# Mutating a minibinder against a Serratia winged-helix protein

The target was a winged helix-turn-helix domain-containing protein from Serratia, possibly just one domain of it.

Target sequence: MSQVVFGYLLARTVLFDLETGRLINLRSSSSEQRIPCIAMRRTMVHLLQFLLERRNEDAITIDEILYYVWDKNHLQSSTQRLWQVMRSLKAKLESAGVEDNFILRKDKHSYQVIDDFIDPLYFYNFNKKGGAYDEIKNP

Starting binder, 69 residues: MRRRVTRDEFLALAKELGLDEDEARELYDRGNIDYVLLARFRRRGEEYVIFLVYDERGRIVAAWWFPKR

Modelled complex:
């Protein structure tokens, strides 16, 4: 099973696209024929991705977040930077249509992700198999 | 490097996915469609497919999802 997660569906309607770092509400208004999207900075993308990858863990420590999101990416970490990015992330999630805060403070030193309606999205095999699927094509 | 999906490719995929043929034709002929993606997810033991349609600027201009069955 070589499945690659390309994103997550949040709150049943909001696409988090890892490739572009955007939040896209798939049920937004269509009056402009554009689906609104909210861009996120790279560190914010890494933070959200890291949390979602660990959505099944009982606790995600602040030390783990600082290491994997900042230190391992050659950025200076601090709890103040984490708090600033986390606040901004939660605001962008709400603006995108994720009404329920699923990133909860578990205790002084950790967070927990509430794994309700967080669906990892995998690439779907775009090509059908040749031969058996290929019908007589046009003249 | 991805190349632009052709009209025939788009309409064939839309038909295979059970989308309205006239709607798909109108969407493509409106222009600006560059590529498409199919994704899957599982919820409560049931698998779903999402069909995403991107324009030349990388924006999603249409999306459908439905049970895989």
């Amino acid at each position: 099973m070589s499945q690659v997660v390309f994103g997550y569906l949040l709150a049943r309607t909001v696409l988090f696209d890892l490739e572009t770092g955007r939040l896209i509400n798939l049920r937004s208004s269509s009056s402009e024929q554009r689906i609104p999207c909210i861009a996120m900075r790279r560190t914010m993308v890494h933070l959200l991705q890291f949390l979602l990858e660990r959505r099944n863990e009982d606790a995600i420590t602040i030390d783990e977040i600082l290491y994997y999101v900042w230190d391992k990416n050659h950025l200076q970490s601090s709890t103040q930077r984490l708090w600033q990015v986390m606040r901004s992330l939660k605001a962008k999630l709400e603006s995108a249509g994720v009404e329920d805060n699923f990133i909860l403070r578990k205790d002084k030193h950790s967070y927990q992700v509430i794994d309700d309606f967080i669906d990892p999205l995998y690439f779907y095999n775009f090509n059908k198999k040749g031969g058996a699927y290929d019908e007589i094509k046009n003249p | 490097m991805r190349r632009r999906v052709t009209r025939d490719e788009f309409l064939a995929l839309a038909k295979e996915l059970g989308l309205d043929e006239d709607e798909a034709r109108e969407l493509y002929d409106r222009g600006n469609i560059d590529y498409v993606l199919l994704a899957r997810f599982r919820r409560r033991g049931e698998e779903y497919v999402i069909f995403l349609v991107y324009d030349e600027r990388g924006r999603i201009v249409a999306a459908w999802w439905f049970p895989k069955r």

At the starting site, the binder's first strand paired with the target through backbone hydrogen bonds to target Y122 and Y124. Around this pairing lay the target's hydrophobic F6, L9, I24, L26, L121, F123 and F126, along with its charged R12 and D119.

All structures and outcomes here are model predictions, untested by experiment. In each round, a script mutated the incumbent, meaning the best binder so far.

## Round 1: F41Y

Binder F41, in the first strand, packed against target L9, D119 and L121. With F41Y, the predicted association was strongly favored over that of the starting design, and the variant became the incumbent.

The tyrosine kept the same neighbors. Elsewhere, binder E16, I50 and L52 gained packing on target F126, L9 and L26, respectively, and binder R43 no longer sat close to the like-charged target R12. A ring with a polar tip plausibly suits a spot bordered by leucines and an aspartate, although no new hydrogen bond appeared.

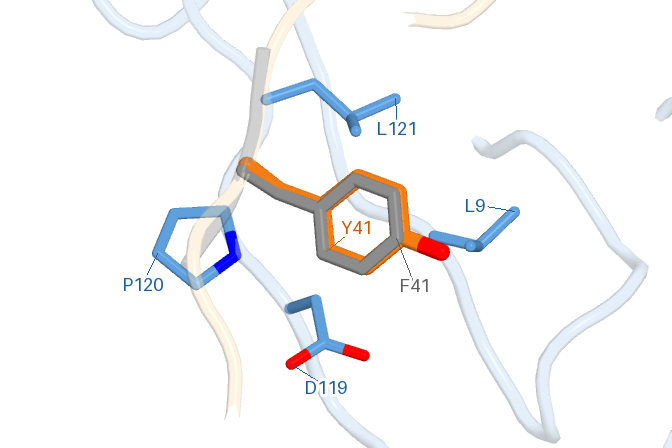
F41Y beside target L9, D119 and L121, with the old side chain gray, the new one orange and target residues blue. Dashes in these pictures mark polar contacts in a single prediction; the text follows the consensus of the predictions, so the two can differ.

## Round 2: L17R/R40F/R57Q/I60E

Binder L17 packed on target F126, and binder R57 grazed target R22. Binder R40 hydrogen-bonded to target Q3 and the Y122 backbone while lying against Y122 and Y124. Binder I60 touched target I24 and L26 and made a backbone hydrogen bond to R34.

Under these mutations, predicted affinity fell sharply, and no reliable pose emerged. Charging two hydrophobic contacts and removing the arginine's polar end were all plausible causes.

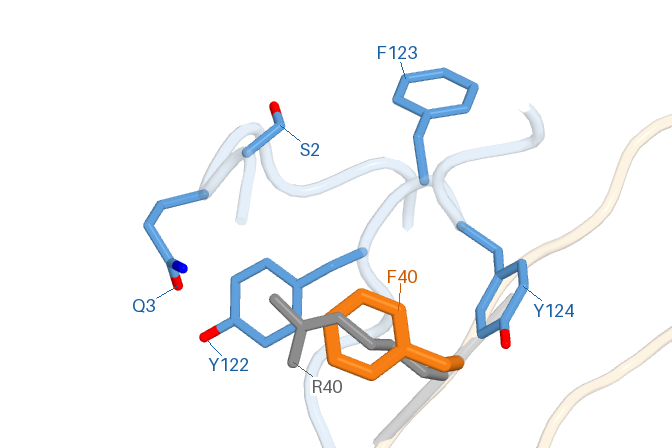
R40F with target Q3, Y122 and Y124.

## Round 3: W65F

Binder W65, in the third strand, rested on target L26. Carrying W65F, the binder was greatly impaired in predicted binding and could not be placed with confidence. Phenylalanine is smaller but still suits a leucine surface, so the contacts did not explain a loss this large.

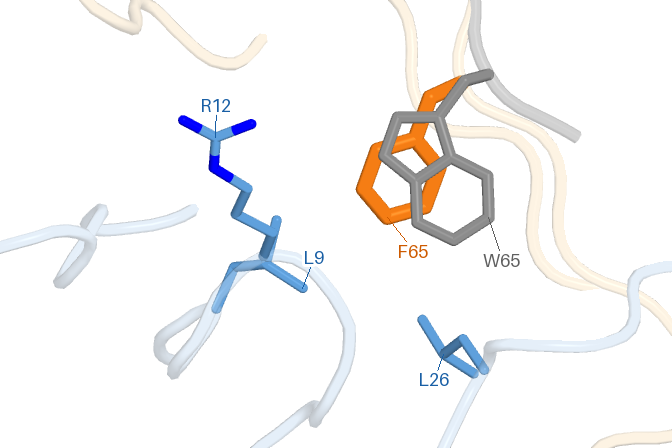
W65F, laid onto the earlier design's pose, near target L9, R12 and L26.

## Round 4: E23Y/L37Q/A39I/R43K

Binder E23 had no steady contact. In the binder's first strand, L37 packed on target F6 and F123, A39 touched target F6, and R43 lay on target F117 and formed a salt bridge with D119.

Together, the mutations were a major setback for predicted binding, leaving the pose uncertain. A polar glutamine or a bulkier isoleucine may have fitted poorly against target F6, but neither was tested alone.

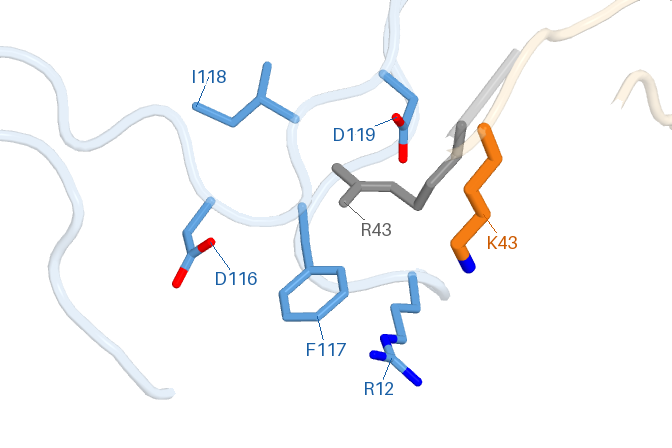
R43K, laid onto the earlier design's pose, near target R12, F117 and D119.

## Round 5: E16D/L37P/Y41W/A62G

Binder E16 touched target F126, and binder A62 had no regular partner. Binder L37 lay on target F6 and F123, and binder Y41 on target L9, D119 and L121.

In this variant, the modelled hold on the target was much weaker, with no dependable pose. Proline lacks a backbone amide hydrogen and may have distorted the pairing strand, while tryptophan may have crowded position 41.

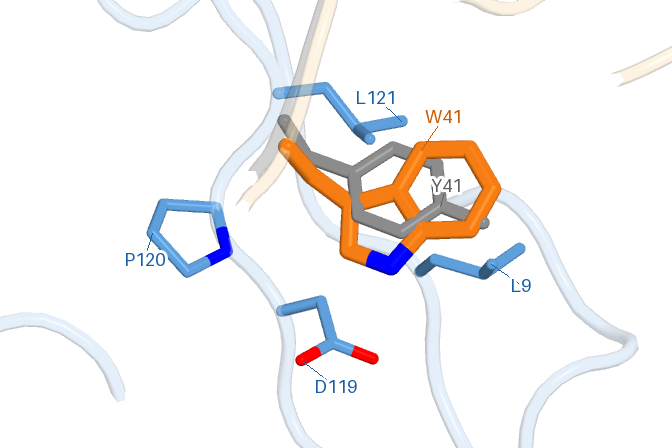
Y41W with target L9, D119 and L121.

## Round 6: V49I

Binder V49, in the second strand, packed on target Y124. With V49I, the computed association was heavily disfavored relative to the incumbent, and no convincing complex formed. Isoleucine adds only one carbon and retains valine's branching, so the contacts offered no clear reason.

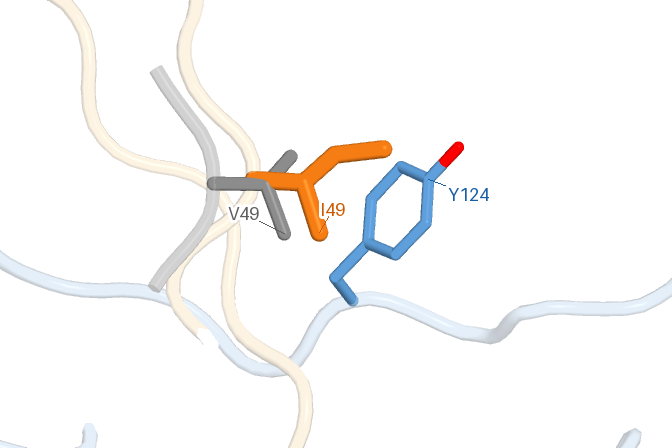
V49I, laid onto the earlier design's pose, beside target Y124.

## Round 7: A12N/L17I/L38Q/Y41F

Binder A12 made no lasting contact, and binder L17 touched target F126. Binder L38 paired with the backbone of target Y124 and packed on Y124 and F126, while binder Y41 met target L9, D119 and L121.

Under this set, expected affinity dropped steeply, and the pose was unresolved. Y41F undid the mutation from round 1, and L38Q put a polar group against aromatic rings. Either could have contributed.

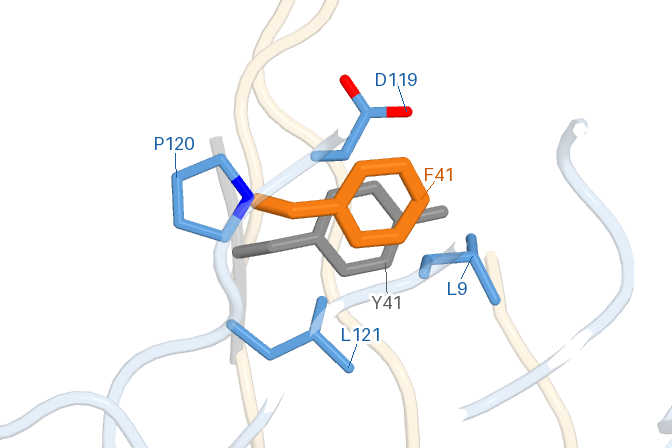
Y41F with target L9, D119 and L121.

## Round 8: L13I/D34K/V49I/I50L

Binder L13, V49 and I50 packed on target F126, Y124 and L9, respectively, while binder D34 had no steady partner. Carrying these mutations, the binder was improved in predicted binding and became the incumbent.

The pose shifted, and binder L50 now lay on target L26 and L121. Binder I13 and I49 kept their positions' partners, K34 remained free, and R43 lost target F117. Leucine branches farther from the backbone than isoleucine and may have fitted this patch better, though no mutation could be credited individually. V49I, so costly alone, was tolerated in this company.

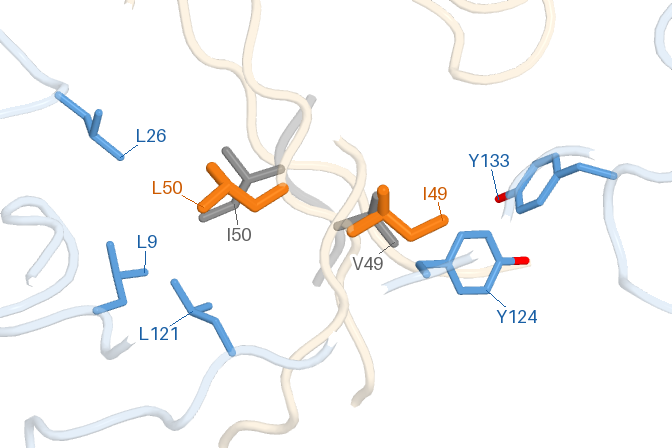
I50L and V49I with target L9, L26, L121 and Y124.

## Round 9: L37M/L38W/R43Y/L50W

Binder L37 touched target F6 and F123, binder L38 target Y124 and F126, and binder L50 target L26 and L121. Binder R43 formed a salt bridge with target D119, close to target R12.

The combination was a severe setback for modelled binding and gave no trustworthy pose. The tryptophans may have overfilled spaces that suited leucine, and tyrosine could not maintain the salt bridge.

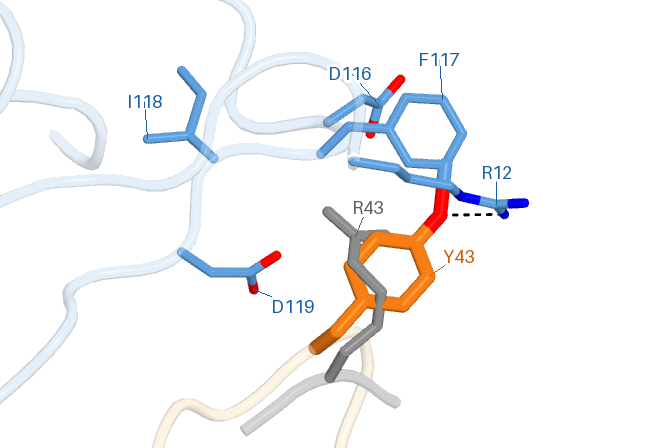
R43Y with target R12, F117 and D119.

## Round 10: D8E/E16R/L38P/A39G

Binder D8 had no regular contact, while binder E16 and A39 touched target F126 and F6, respectively. Binder L38 paired with target Y124 and packed on it and F126.

This variant's predicted hold was far weaker, and its placement was uncertain. Proline cannot donate a backbone hydrogen bond and glycine adds flexibility, so together they probably undermined the strand pairing.

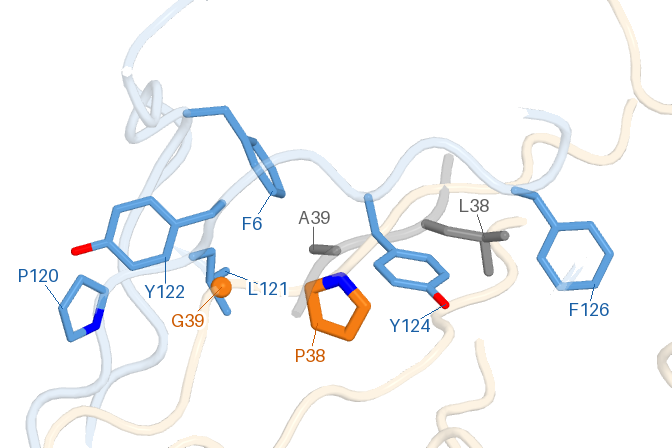
L38P and A39G, laid onto the earlier design's pose, near target F6, Y122, Y124 and F126.

## Round 11: R30L/L37I/R40A/A62P

Binder R30 and A62 only brushed target S31 and I35, respectively. Binder L37 packed on target F6 and F123, and binder R40 engaged target Q3, Y122 and Y124. With these mutations, the predicted association was strongly disfavored relative to the incumbent.

The pose shifted. Binder I37 kept its packing, and A40 kept its contacts except the hydrogen bond to target Q3. Binder L30 and P62 had no steady partners. Binder R43 regained target F117, but binder I13 and K68 lost target F126 and Y124, respectively. Losing the Q3 bond and this aromatic packing may explain the decline.

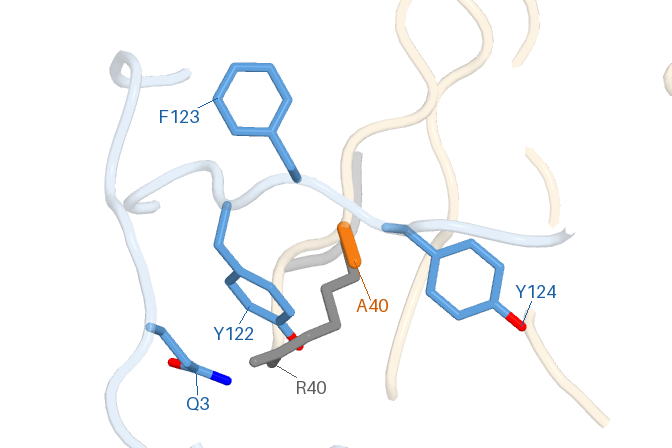
R40A with target Q3, Y122 and Y124.

## Round 12: D8V/R40N/R59F/A62W

Binder D8 and R59 lacked steady contacts, binder A62 grazed target I35, and binder R40 met target Q3, Y122 and Y124. Under these mutations, computed affinity went down.

Binder N40 retained the backbone bond to target Y122 and the packing on Y124, but lost the Q3 bond and the packing on Y122. Binder F59 picked up target R34 and binder R43 regained target F117, while W62 still only grazed I35 and V8 stayed free. As in rounds 2 and 11, arginine's combination of reach and hydrogen bonding may have been missed at position 40.

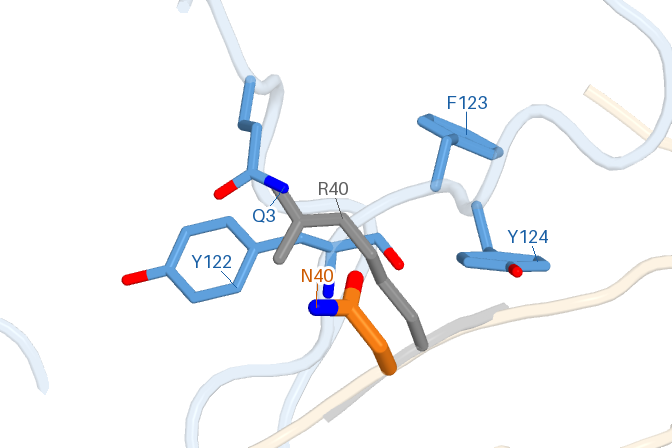
R40N with target Q3, Y122 and Y124.

## Round 13: Y48R/I60V/W65D/K68A

Binder Y48 had no lasting contact, and binder I60 packed on target I24, L26 and I35. Binder W65 lay on target L26, and binder K68 on target Y124. Carrying these mutations, the binder was badly impaired in predicted binding.

Binder V60 reached only target I24, and R48, D65 and A68 made no steady contacts. The shorter side chains probably left too much hydrophobic surface uncovered, especially target L26.

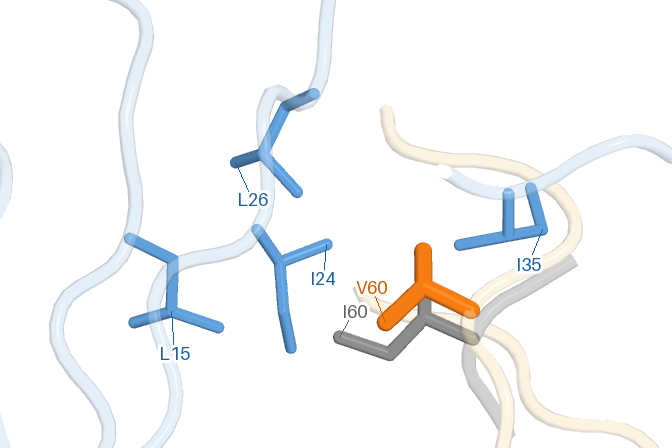
I60V with target I24, L26 and I35.

## Round 14: A12N

Binder A12, in the first helix, had no steady contact with the target. A12N was an essentially neutral change for predicted binding, and the incumbent stayed.

The asparagine also found no partner, although binder R43 regained target F117. This suggested that A12N had not driven the loss in round 7, though the background then was different.

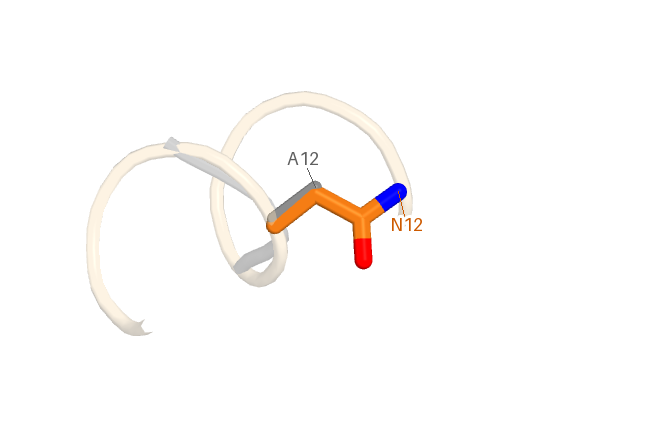
A12N, with the old binder laid onto the new pose and no target residue close enough to draw.

## Round 15: R3I/L19V/I33V/W65F

Binder R3, L19 and I33 sat in loops without steady contacts, and binder W65 packed on target L26. In this variant, the modelled hold was stronger, and it became the incumbent.

Binder F65 touched target L9 and R27 as well as L26. The new loop residues remained free, and binder A39 lost target F6. The smaller ring may have settled in better, but W65F alone had been very costly in round 3. Any benefit therefore seemed to depend on the accompanying mutations or those from round 8.

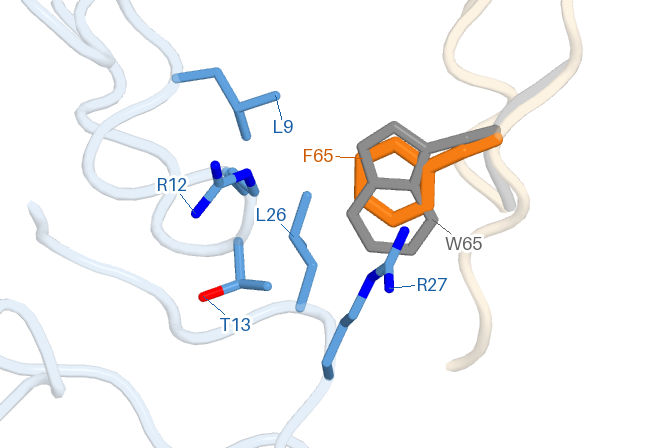
W65F with target L9, L26 and R27.

## Round 16: E9H/L38Y/R42A/L50N

Binder E9 packed on target Y133, and binder R42 brushed target D119. Binder L38 paired with target Y124 and packed on it and F126, while binder L50 covered target L26 and L121.

With these mutations, the expected association was far less favorable than the incumbent's, and no reliable pose was found. Asparagine is a poor partner for leucines, and tyrosine may have been too bulky at position 38.

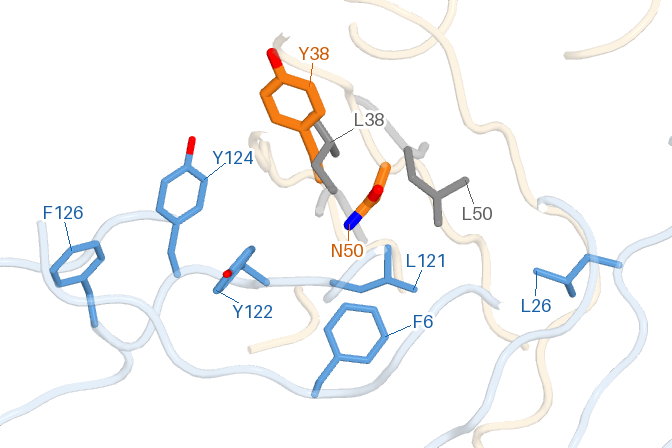
L38Y and L50N with target L26, L121, Y124 and F126.

## The resulting design

The best design came from round 15 and carried R3I/L13I/L19V/I33V/D34K/F41Y/V49I/I50L/W65F. It was predicted to bind far better than the starting binder, with a confidently modelled interface.

Final sequence: MRIRVTRDEFLAIAKELGVDEDEARELYDRGNVKYVLLARYRRRGEEYILFLVYDERGRIVAAWFFPKR

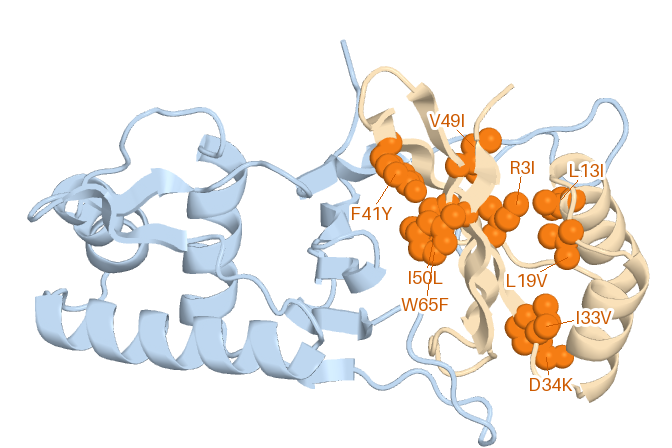
The whole final complex, with the target pale blue, the binder pale orange and side chains that differ from the start as orange spheres.

## What the predictions favor

The predictions favor an intact first strand, with binder L38 and R40 pairing with the backbone of target Y124 and Y122. Along it, they favor leucine at 37 for target F6 and F123, leucine at 38 for Y124 and F126, and arginines at 40 and 43 for Q3 and D119. Tyrosine at 41, against target L9, D119 and L121, was the only gain traced to a single mutation.

Around that strand, the models favor hydrophobic cover: binder L50, L52, I60 and F65 around target L26, binder I13 on target F126, and binder I49 on target Y124. I49 and F65 were favorable only in combination with other mutations.

The patterns to avoid, inferred from grouped mutations, are proline or glycine in the pairing strand, polar replacements for hydrophobic contacts, large rings at 38 or 50, and loss of the arginine at 40.